The target was an ADP ribosyltransferase domain-containing protein from Alphaproteobacteria.

Target sequence: MTALIVTANGLVGRERELTEPEHLALRSYGADSTFFHAIAQGRTEALSHNPDFGAFSSVARTKRDAIDAVFSISRLLTAQTLWSGHGHGWGVRGALEGAPANFVGLQYRYPGYISTSTDRSWCDAFLDKRNRSQSRPTMLEFRLPAGTPAIDMHDGGAQGEFEILLPRERLFSITDAKMLPGDLLQLVLEPGEASV

Starting minibinder sequence: SYIEKLKELKAAIEEESDDPDQAEETIEVIDETIKVAKNHPEDHKGILKLFFKLAHLVLKYFGKIKTIIDIGAQLFQMV

The predicted pose of the binder on its target:
């Protein structure tokens, strides 16, 4: 009963097969994560076309709960370094400009799921396209131990990319920070102590 | 099935839309989604792409028409 089902990327193990609602929820997130991020951030206007999408929010919350259930039975098989690129860096960047060392020791918690890749070059290409806003690009490097809750997005129908989804509302500690060429802030994140 | 729900959405847009160009654009996506679902039911990725295109049109054009939004959300739950 302790055997894990190794997922398609070879890096994640599940304790059981996914239910149809769980599979469909991951497929929905992989196809368009907009609704999930909007409810996580409390920002209905993030859809830009109509600020009142209450019925869609309710469905997105149901799908979010299904994805949360997958995180309870899906985890990294080995320690991994995973990368996430953000065209709008953590909102702190403007407030702490000029001193990357000021990020070390701060906590990072995102209310939504975090899409990562095992391939940093995929994230670099994504960030090159976004490098012209007031919100400066930020690269997050997650250093995660074996057993960390994680979802191989092939379980949501992804193809070709090694996308790994990380849980929402998880606390990480920033353990290193540096400015890279192109005004790119790089943060190294490790699991933080869970709060009450 | 979601095909029946798509037909329900189409009927609601025909009944309640006050902008014929917006209705036509949205109905074209509904009809394409139904066609792909019937002819290529195994094309899950293609159907989902059409569904999310449809969801964004519904929110963009009909976000204040509760009947249409409720049907769109029921579709979102099914996929």
């Amino acid at each position: 009963m302790t055997a894990l089902i190794v997922t398609a990327n070879g890096l994640v193990g599940r304790e059981r097969e996914l239910t149809e609602p769980e599979h469909l929820a991951l497929r929905s997130y992989g196809a368009d994560s907009t609704f999930f991020h909007a409810i996580a951030q409390g920002r209905t206007e993030a859809l830009s076309h109509n600020p009142d999408f209450g019925a869609f929010s309710s469905v997105a919350r149901t799908k979010r709960d299904a994805i949360d259930a997958v995180f309870s039975i899906s985890r990294l098989l080995t320690a991994q370094t995973l990368w996430s690129g953000h065209g709008h860096g953590w909102g702190v960047r403007g407030a702490l400009e000029g001193a990357p060392a000021n990020f070390v020791g701060l906590q990072y918690r995102y209310p939504g799921y975090i899409s990562t890749s095992t391939d940093r070059s995929w994230c670099d290409a994504f960030l090159d396209k976004r490098n012209r806003s007031q919100s400066r690009p930020t690269m997050l490097e997650f250093r995660l131990p074996a057993g960390t809750p994680a979802i191989d997005m092939h379980d949501g129908g992804a193809q070709g990319e090694f996308e790994i989804l990380l849980p929402r509302e998880r606390l990480f500690s920033i353990t290193d920070a540096k400015m890279l060429p192109g005004d790119l802030l790089q943060l190294v994140l490790e699991p933080g102590e869970a709060s009450v | 099935s979601y095909i029946e729900k798509l037909k329900e959405l189409k009927a609601a847009i025909e009944e309640e839309s006050d902008d014929p160009d917006q209705a036509e654009e949205t109905i074209e996506v509904i009809d394409e989604t139904i066609k792909v679902a019937k002819n290529h039911p195994e094309d899950h990725k293609g159907i989902l792409k059409l569904f999310f295109k449809l969801a964004h049109l519904v929110l963009k054009y009909f976000g204040k028409i509760k009947t249409i939004i409720d049907i769109g959300a029921q579709l979102f739950q099914m996929v």

All structures and outcomes described here were computed rather than measured, and real binding may differ.

## Variant 1: F52L

F52, in helix 3 of the binder, lay against target residues S28, A31, D32 and F35. Replacing it with leucine lowered the predicted affinity, and the starting design remained the current lead. The variant could not be placed reliably on the target. Leucine is hydrophobic too, but probably covered this patch less well than a flat aromatic ring.

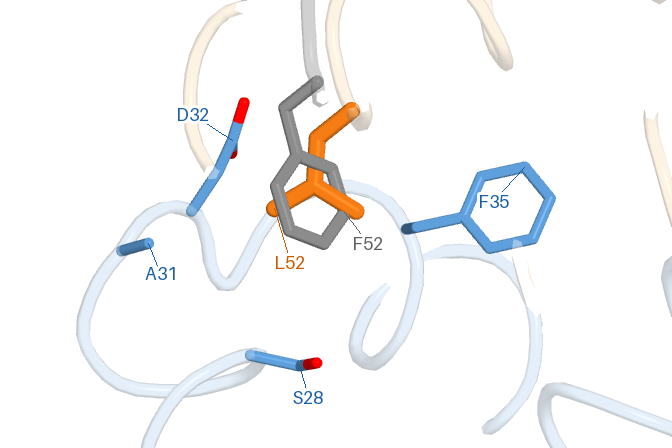
F52L is shown with the old side chain in gray, the new one in orange and target residues S28, A31, D32 and F35 in blue. Each close-up shows one of several predicted models, with close polar atoms joined by dashes; some don't hold up in repeat predictions, and the text doesn't count them.

## Variant 2: L48I

One turn earlier in helix 3, L48I altered a side chain that rested on target R27. The variant ranked lower, and its position on the target was uncertain. Isoleucine branches next to the backbone, which may have suited the helix, or the space beside R27, less well.

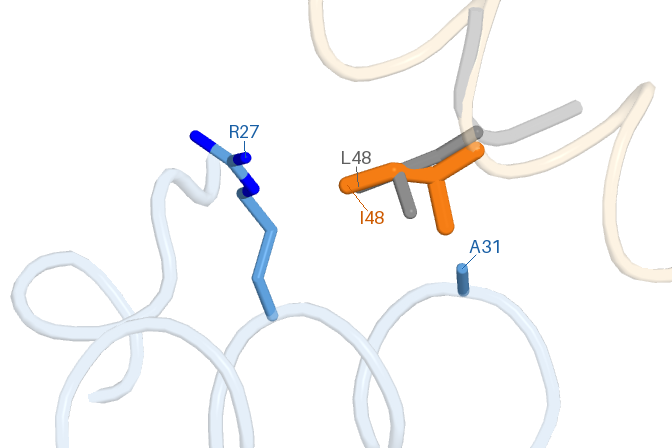
L48I is shown beside target R27 and A31.

## Variant 3: H44E and F52K

Two charges were introduced into helix 3: H44E, where histidine grazed target R27, and F52K, where the ring covered target S28, A31, D32 and F35. The pair came out far behind in the prediction, with no dependable binding mode. Any attraction to R27 and D32 apparently failed to make up for the lost rings, although neither mutation could be blamed individually.

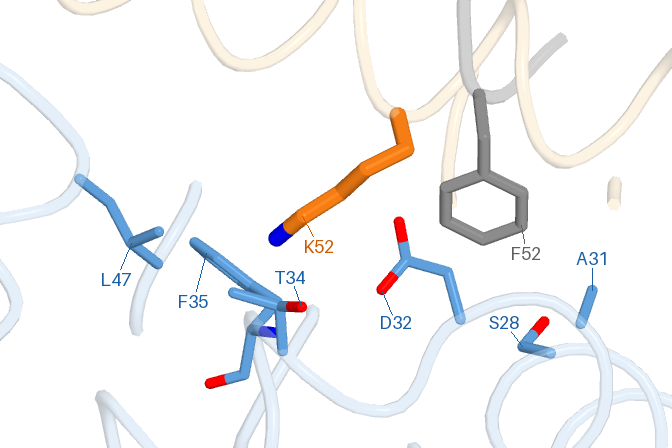
F52K is shown among target S28, A31, D32, T34, F35 and L47.

## Variant 4: H56R and G63P

H56R replaced a helix 3 histidine that hydrogen-bonded to target D32 and leaned on F35, while G63P replaced a loop glycine in marginal contact with target N50 and D52. Predicted affinity was much lower, and no reliable complex emerged. Proline restricts the backbone where glycine leaves it free and might have distorted the loop, but this variant alone could not separate the two mutations.

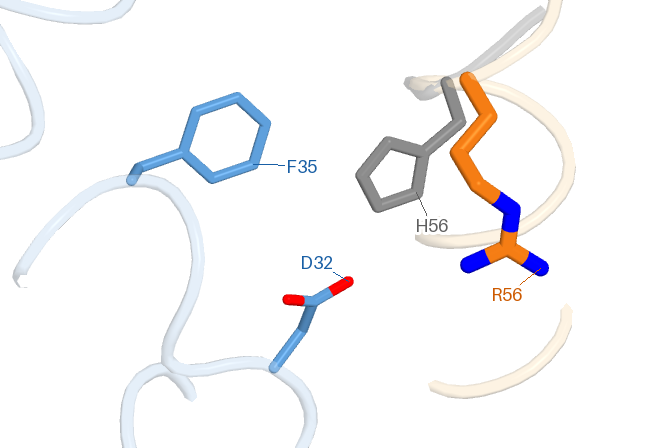
H56R is shown near target D32 and F35, with the variant laid onto the earlier design's pose.

## Variant 5: F52W and F76R

F52W enlarged the ring facing target S28, A31, D32 and F35. In helix 4, F76R replaced a residue nestled among target F35, F56, V59, A60 and K63, with a backbone hydrogen bond to K63. The variant ranked far lower and lacked a trustworthy placement. Burying a charge in a largely nonpolar site was a plausible cause, though the bulk of tryptophan may also have contributed.

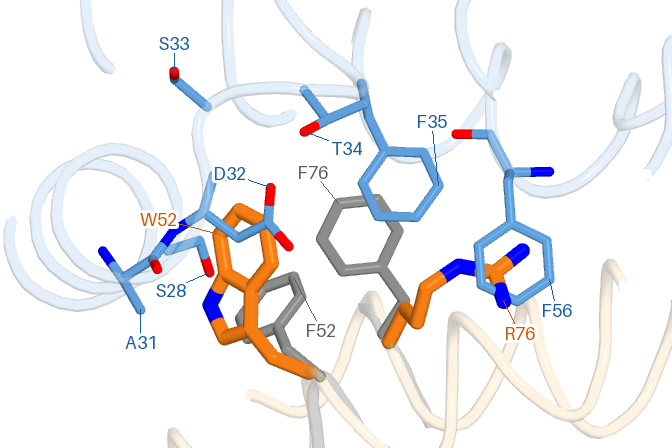
F52W and F76R are overlaid on the earlier design's pose near target S28, A31, D32, F35 and F56.

## Variant 6: F52G

F52G removed the side chain that met target S28, A31, D32 and F35. The binder was predicted to bind much more weakly, and its orientation was unresolved. Glycine probably both left the patch uncovered and loosened helix 3, which would explain a larger penalty than that of leucine.

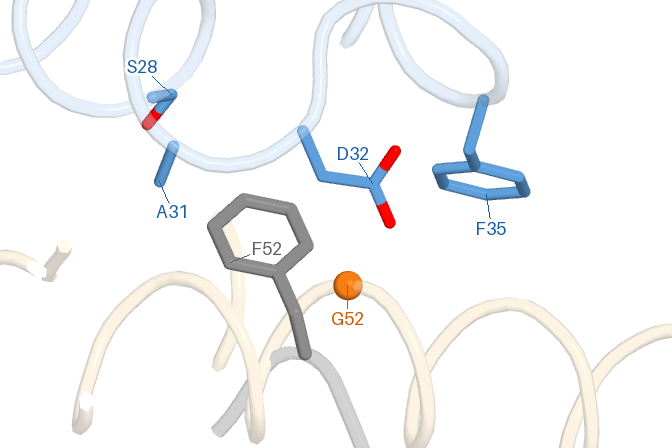
F52G is shown opposite target S28, A31, D32 and F35.

## Variant 7: H56R

Here H56R was made alone, replacing the histidine that touched target F35 and hydrogen-bonded to D32. The modelled interface improved, and the variant became the current lead. R56 stayed against F35 and formed a salt bridge with D32, whose carboxylate likely favored a long, positively charged partner. The loss in variant 4 therefore pointed to G63P, alone or in combination.

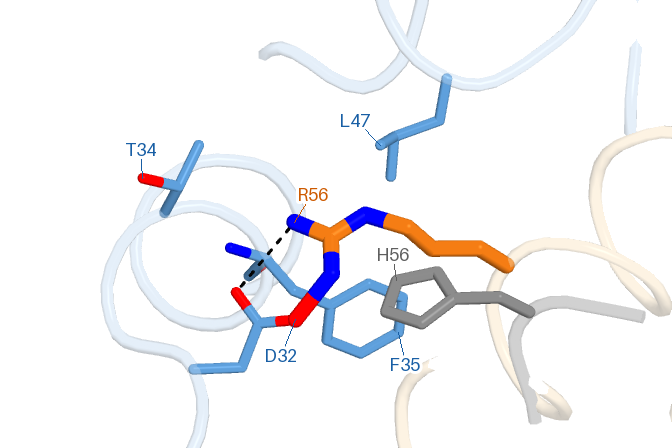
H56R is shown with target D32, T34, F35 and L47.

## Variant 8: F76L and V79R

F76L shrank the helix 4 residue surrounded by target F35, F56, V59, A60 and K63, and V79R changed the terminal residue, whose backbone hydrogen-bonded to target S28. Together they lowered the predicted affinity sharply, leaving the new contacts uncertain. Leucine may have underfilled the aromatic site, but an effect of the added arginine could not be excluded.

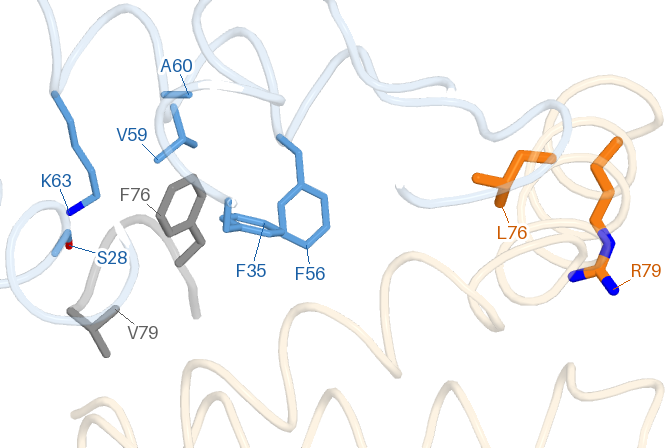
F76L and V79R are overlaid on the earlier design's pose with target S28, F35, F56, V59, A60 and K63.

## Variant 9: L48A

L48A shortened the helix 3 leucine, which in the current lead contacted target R27 and A31. This variant came out ahead in the prediction and became the current lead, retaining H56R. A48 only brushed those two residues, so additional packing did not explain the gain. A small, helix-favoring residue may have let the binder settle more comfortably.

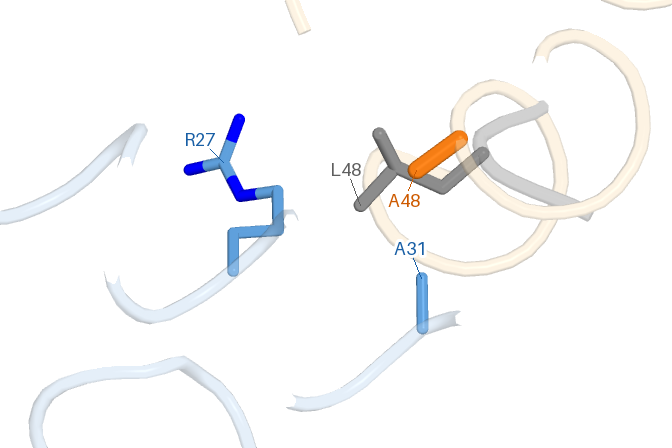
L48A is shown next to target R27 and A31.

## Variant 10: K64S

K64, in the loop between binder helices 3 and 4, lay against target N50. With serine in its place, the design ranked far lower and could not be positioned with confidence. Serine may have been too short to reach N50, or may have altered the loop that held the two helices in register.

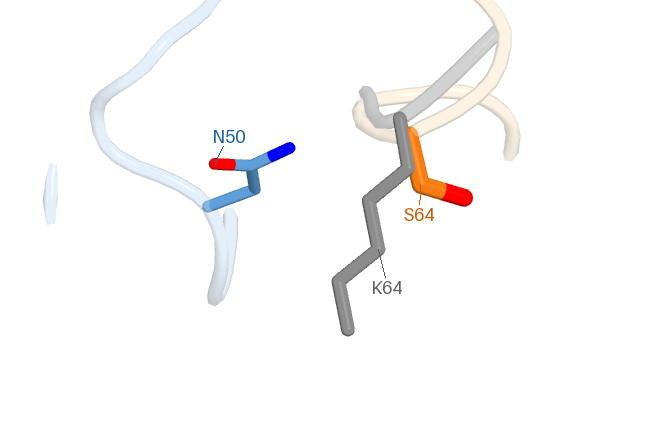
K64S is overlaid on the earlier design's pose beside target N50.

## Variant 11: K60V

K60V changed a helix 3 lysine that had no consistent contact with the target. The modelled interface deteriorated markedly. V60 grazed target L47, binder A48 gained contact with target R27, and binder I69 lost contact with target F53. These small shifts did not explain so large a penalty, which perhaps reflected the lost charge or valine's poor fit to a helix.

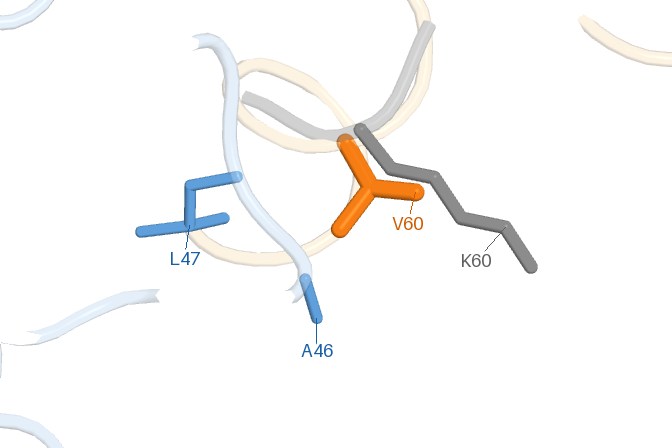
K60V is shown near target A46 and L47.

## Variant 12: A48L and K60Q

A48L restored leucine where alanine lightly touched target R27 and A31, and K60Q neutralized the lysine that lacked a steady partner. Predicted affinity was lower. L48 again pressed on R27 and A31, and Q60 found no stable contact, while binder H44 and I69 lost their packing against target R27 and F53, respectively. Undoing the favorable L48A could have accounted for the decline, leaving the effect of glutamine unclear.

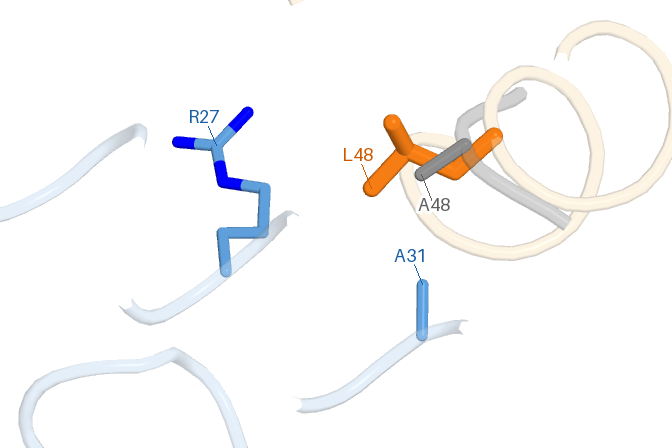
A48L is shown facing target R27 and A31.

## Variant 13: L59F

L59 of helix 3 sat among three target rings, F35, F53 and F56, and was mutated to phenylalanine. The variant fell far behind in the prediction. F59 kept target F53 and reached L47, but lost F35 and F56. The larger, more rigid side chain apparently could not occupy the space that leucine filled, despite its aromatic surroundings.

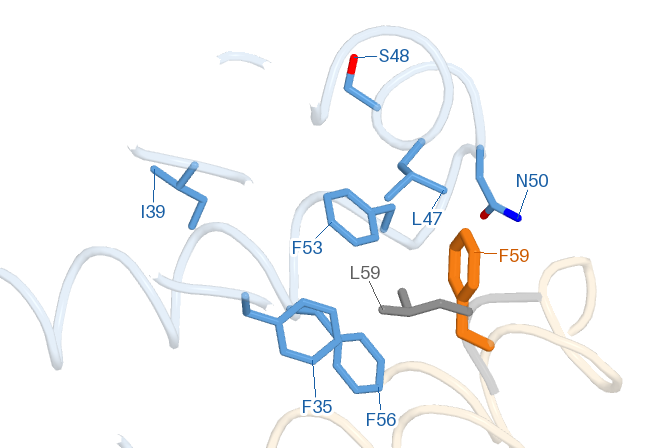
L59F is shown among target F35, I39, L47, F53 and F56.

## Variant 14: V58A and Q77F

V58A trimmed a helix 3 residue touching target F56, and Q77F put a ring in helix 4 where glutamine met target V59. This design was predicted to bind far more weakly, and its placement was unreliable. Lost packing at binder position 58, crowding at 77, or both could have been responsible.

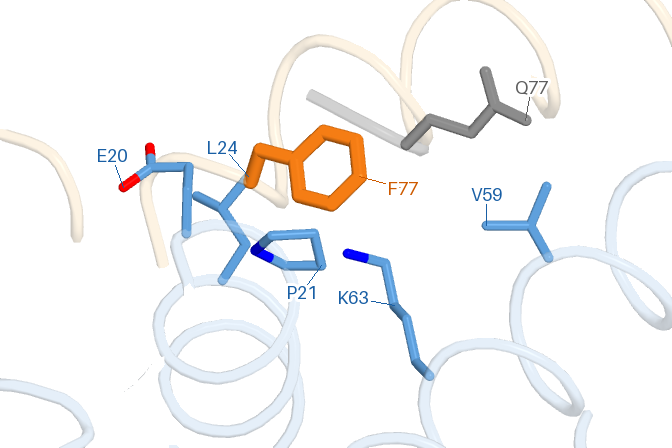
Q77F is overlaid on the earlier design's pose with target E20, P21, L24, V59 and K63.

## Variant 15: Y2F and F76Y

Y2F removed a hydroxyl from a helix 1 residue with no steady target contact, and F76Y added one to the ring enclosed by target F35, F56, V59, A60 and K63. Predicted affinity was higher, and both mutations joined H56R and L48A in the current lead. Y76 kept all those neighbors and the backbone hydrogen bond to K63, F2 stayed out of the interface, and binder I69 lost contact with target F53. The contacts did not explain the gain, and neither mutation could be credited alone.

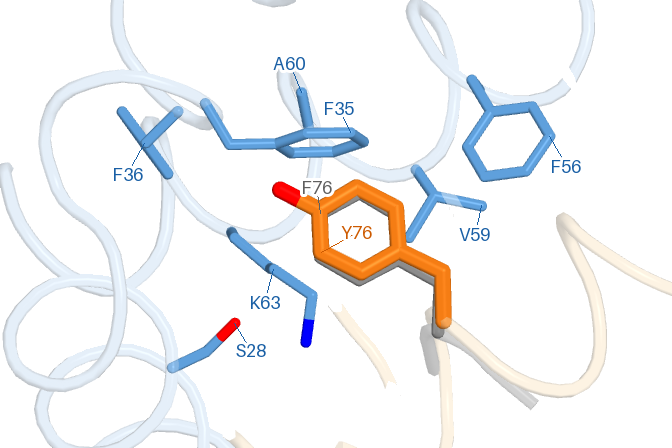
F76Y is shown with target S28, F35, F36, F56, V59, A60 and K63.

## Variant 16: F52I

F52I replaced the helix 3 ring that now lay over target A31, D32 and F35. The modelled interface deteriorated. I52 retained D32 and F35 but no longer reached A31, which binder K49 contacted instead. As with leucine, an aliphatic side chain seemed an incomplete substitute for the broad face of phenylalanine.

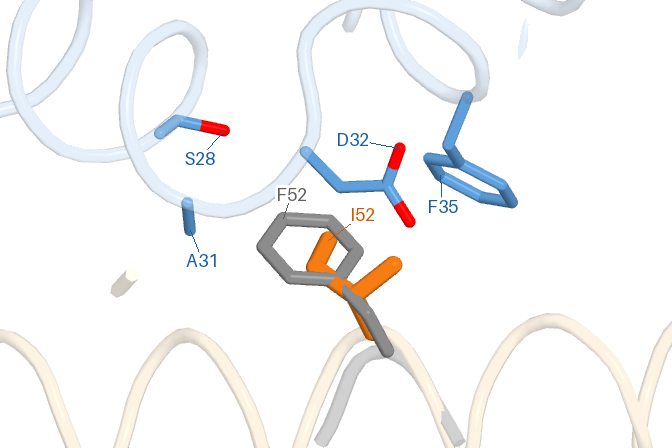
F52I is shown against target S28, A31, D32 and F35.

## Variant 17: A48V and G72L

Two small residues were enlarged: A48V in helix 3, where alanine skimmed target A31, and G72L in helix 4, where glycine skimmed target F56. The variant ranked much lower. V48 contacted target R27 and A31, binder K49 also reached A31, and binder L72 and F51 met target F56. However, binder I69 and A73 lost F56, and L59 lost target F35. Added bulk at either site may have pushed the helices out of their established packing.

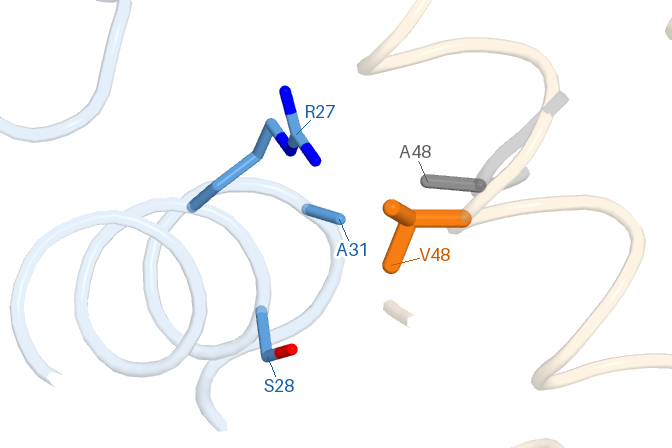
A48V is shown beside target R27, S28 and A31.

## Variant 18: H44Y

H44Y replaced a helix 3 histidine that, in the current lead, lay against target R27 and hydrogen-bonded to it. Predicted affinity was essentially unchanged, and the mutation was not kept. Y44 still rested on R27 but hydrogen-bonded to the backbone of target S28, suggesting an even exchange of polar contacts.

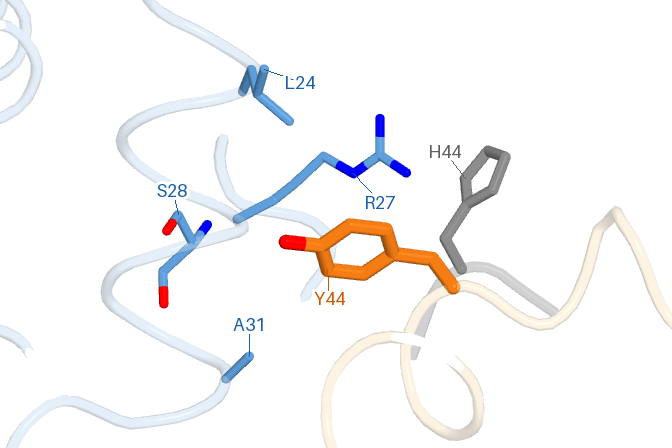
H44Y is shown with target L24, R27, S28 and A31.

## What the predictions favored

The best design was variant 15, which carried Y2F, L48A, H56R and F76Y and ranked far higher than the starting design, with a confidently modelled interface.

Final sequence: SFIEKLKELKAAIEEESDDPDQAEETIEVIDETIKVAKNHPEDHKGIAKLFFKLARLVLKYFGKIKTIIDIGAQLYQMV

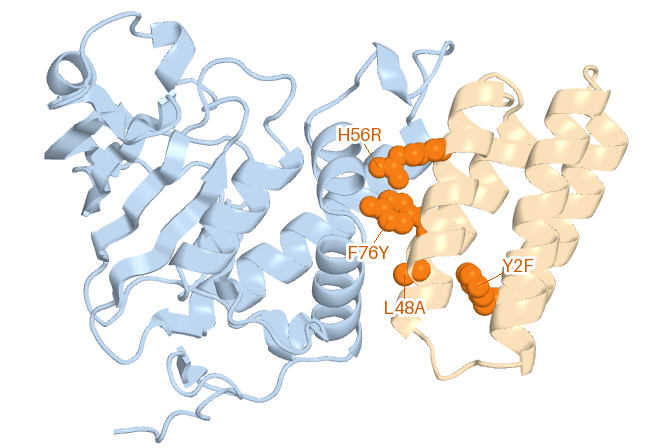
The final complex is shown with the target in pale blue, the binder in pale orange and the side chains that differ from the start as orange spheres.

The predictions favored a binder whose helices 3 and 4 fitted closely around target F35 and F56. This meant phenylalanine at binder position 52, leucine at 59 among the target's aromatic rings, and an aromatic residue at 76, tyrosine in the best design. Arginine at 56 supplied the preferred partner for target D32, and alanine was the best residue tried at 48. Binder A55, I69, A73 and Q77 completed the packing, V79 hydrogen-bonded through its backbone to target S28 and K63, and position 44 accepted histidine or tyrosine beside target R27. Lysine was best retained at binder positions 60 and 64, the former lying against target H49 in the final model.

The predictions disfavored aliphatic residues or glycine at binder position 52, phenylalanine at 59, isoleucine at 48, valine at 60 and serine at 64. Proline at 63, nonaromatic residues at 76 and added bulk at 72 or 77 also appeared unfavorable, although each was tested only alongside another mutation.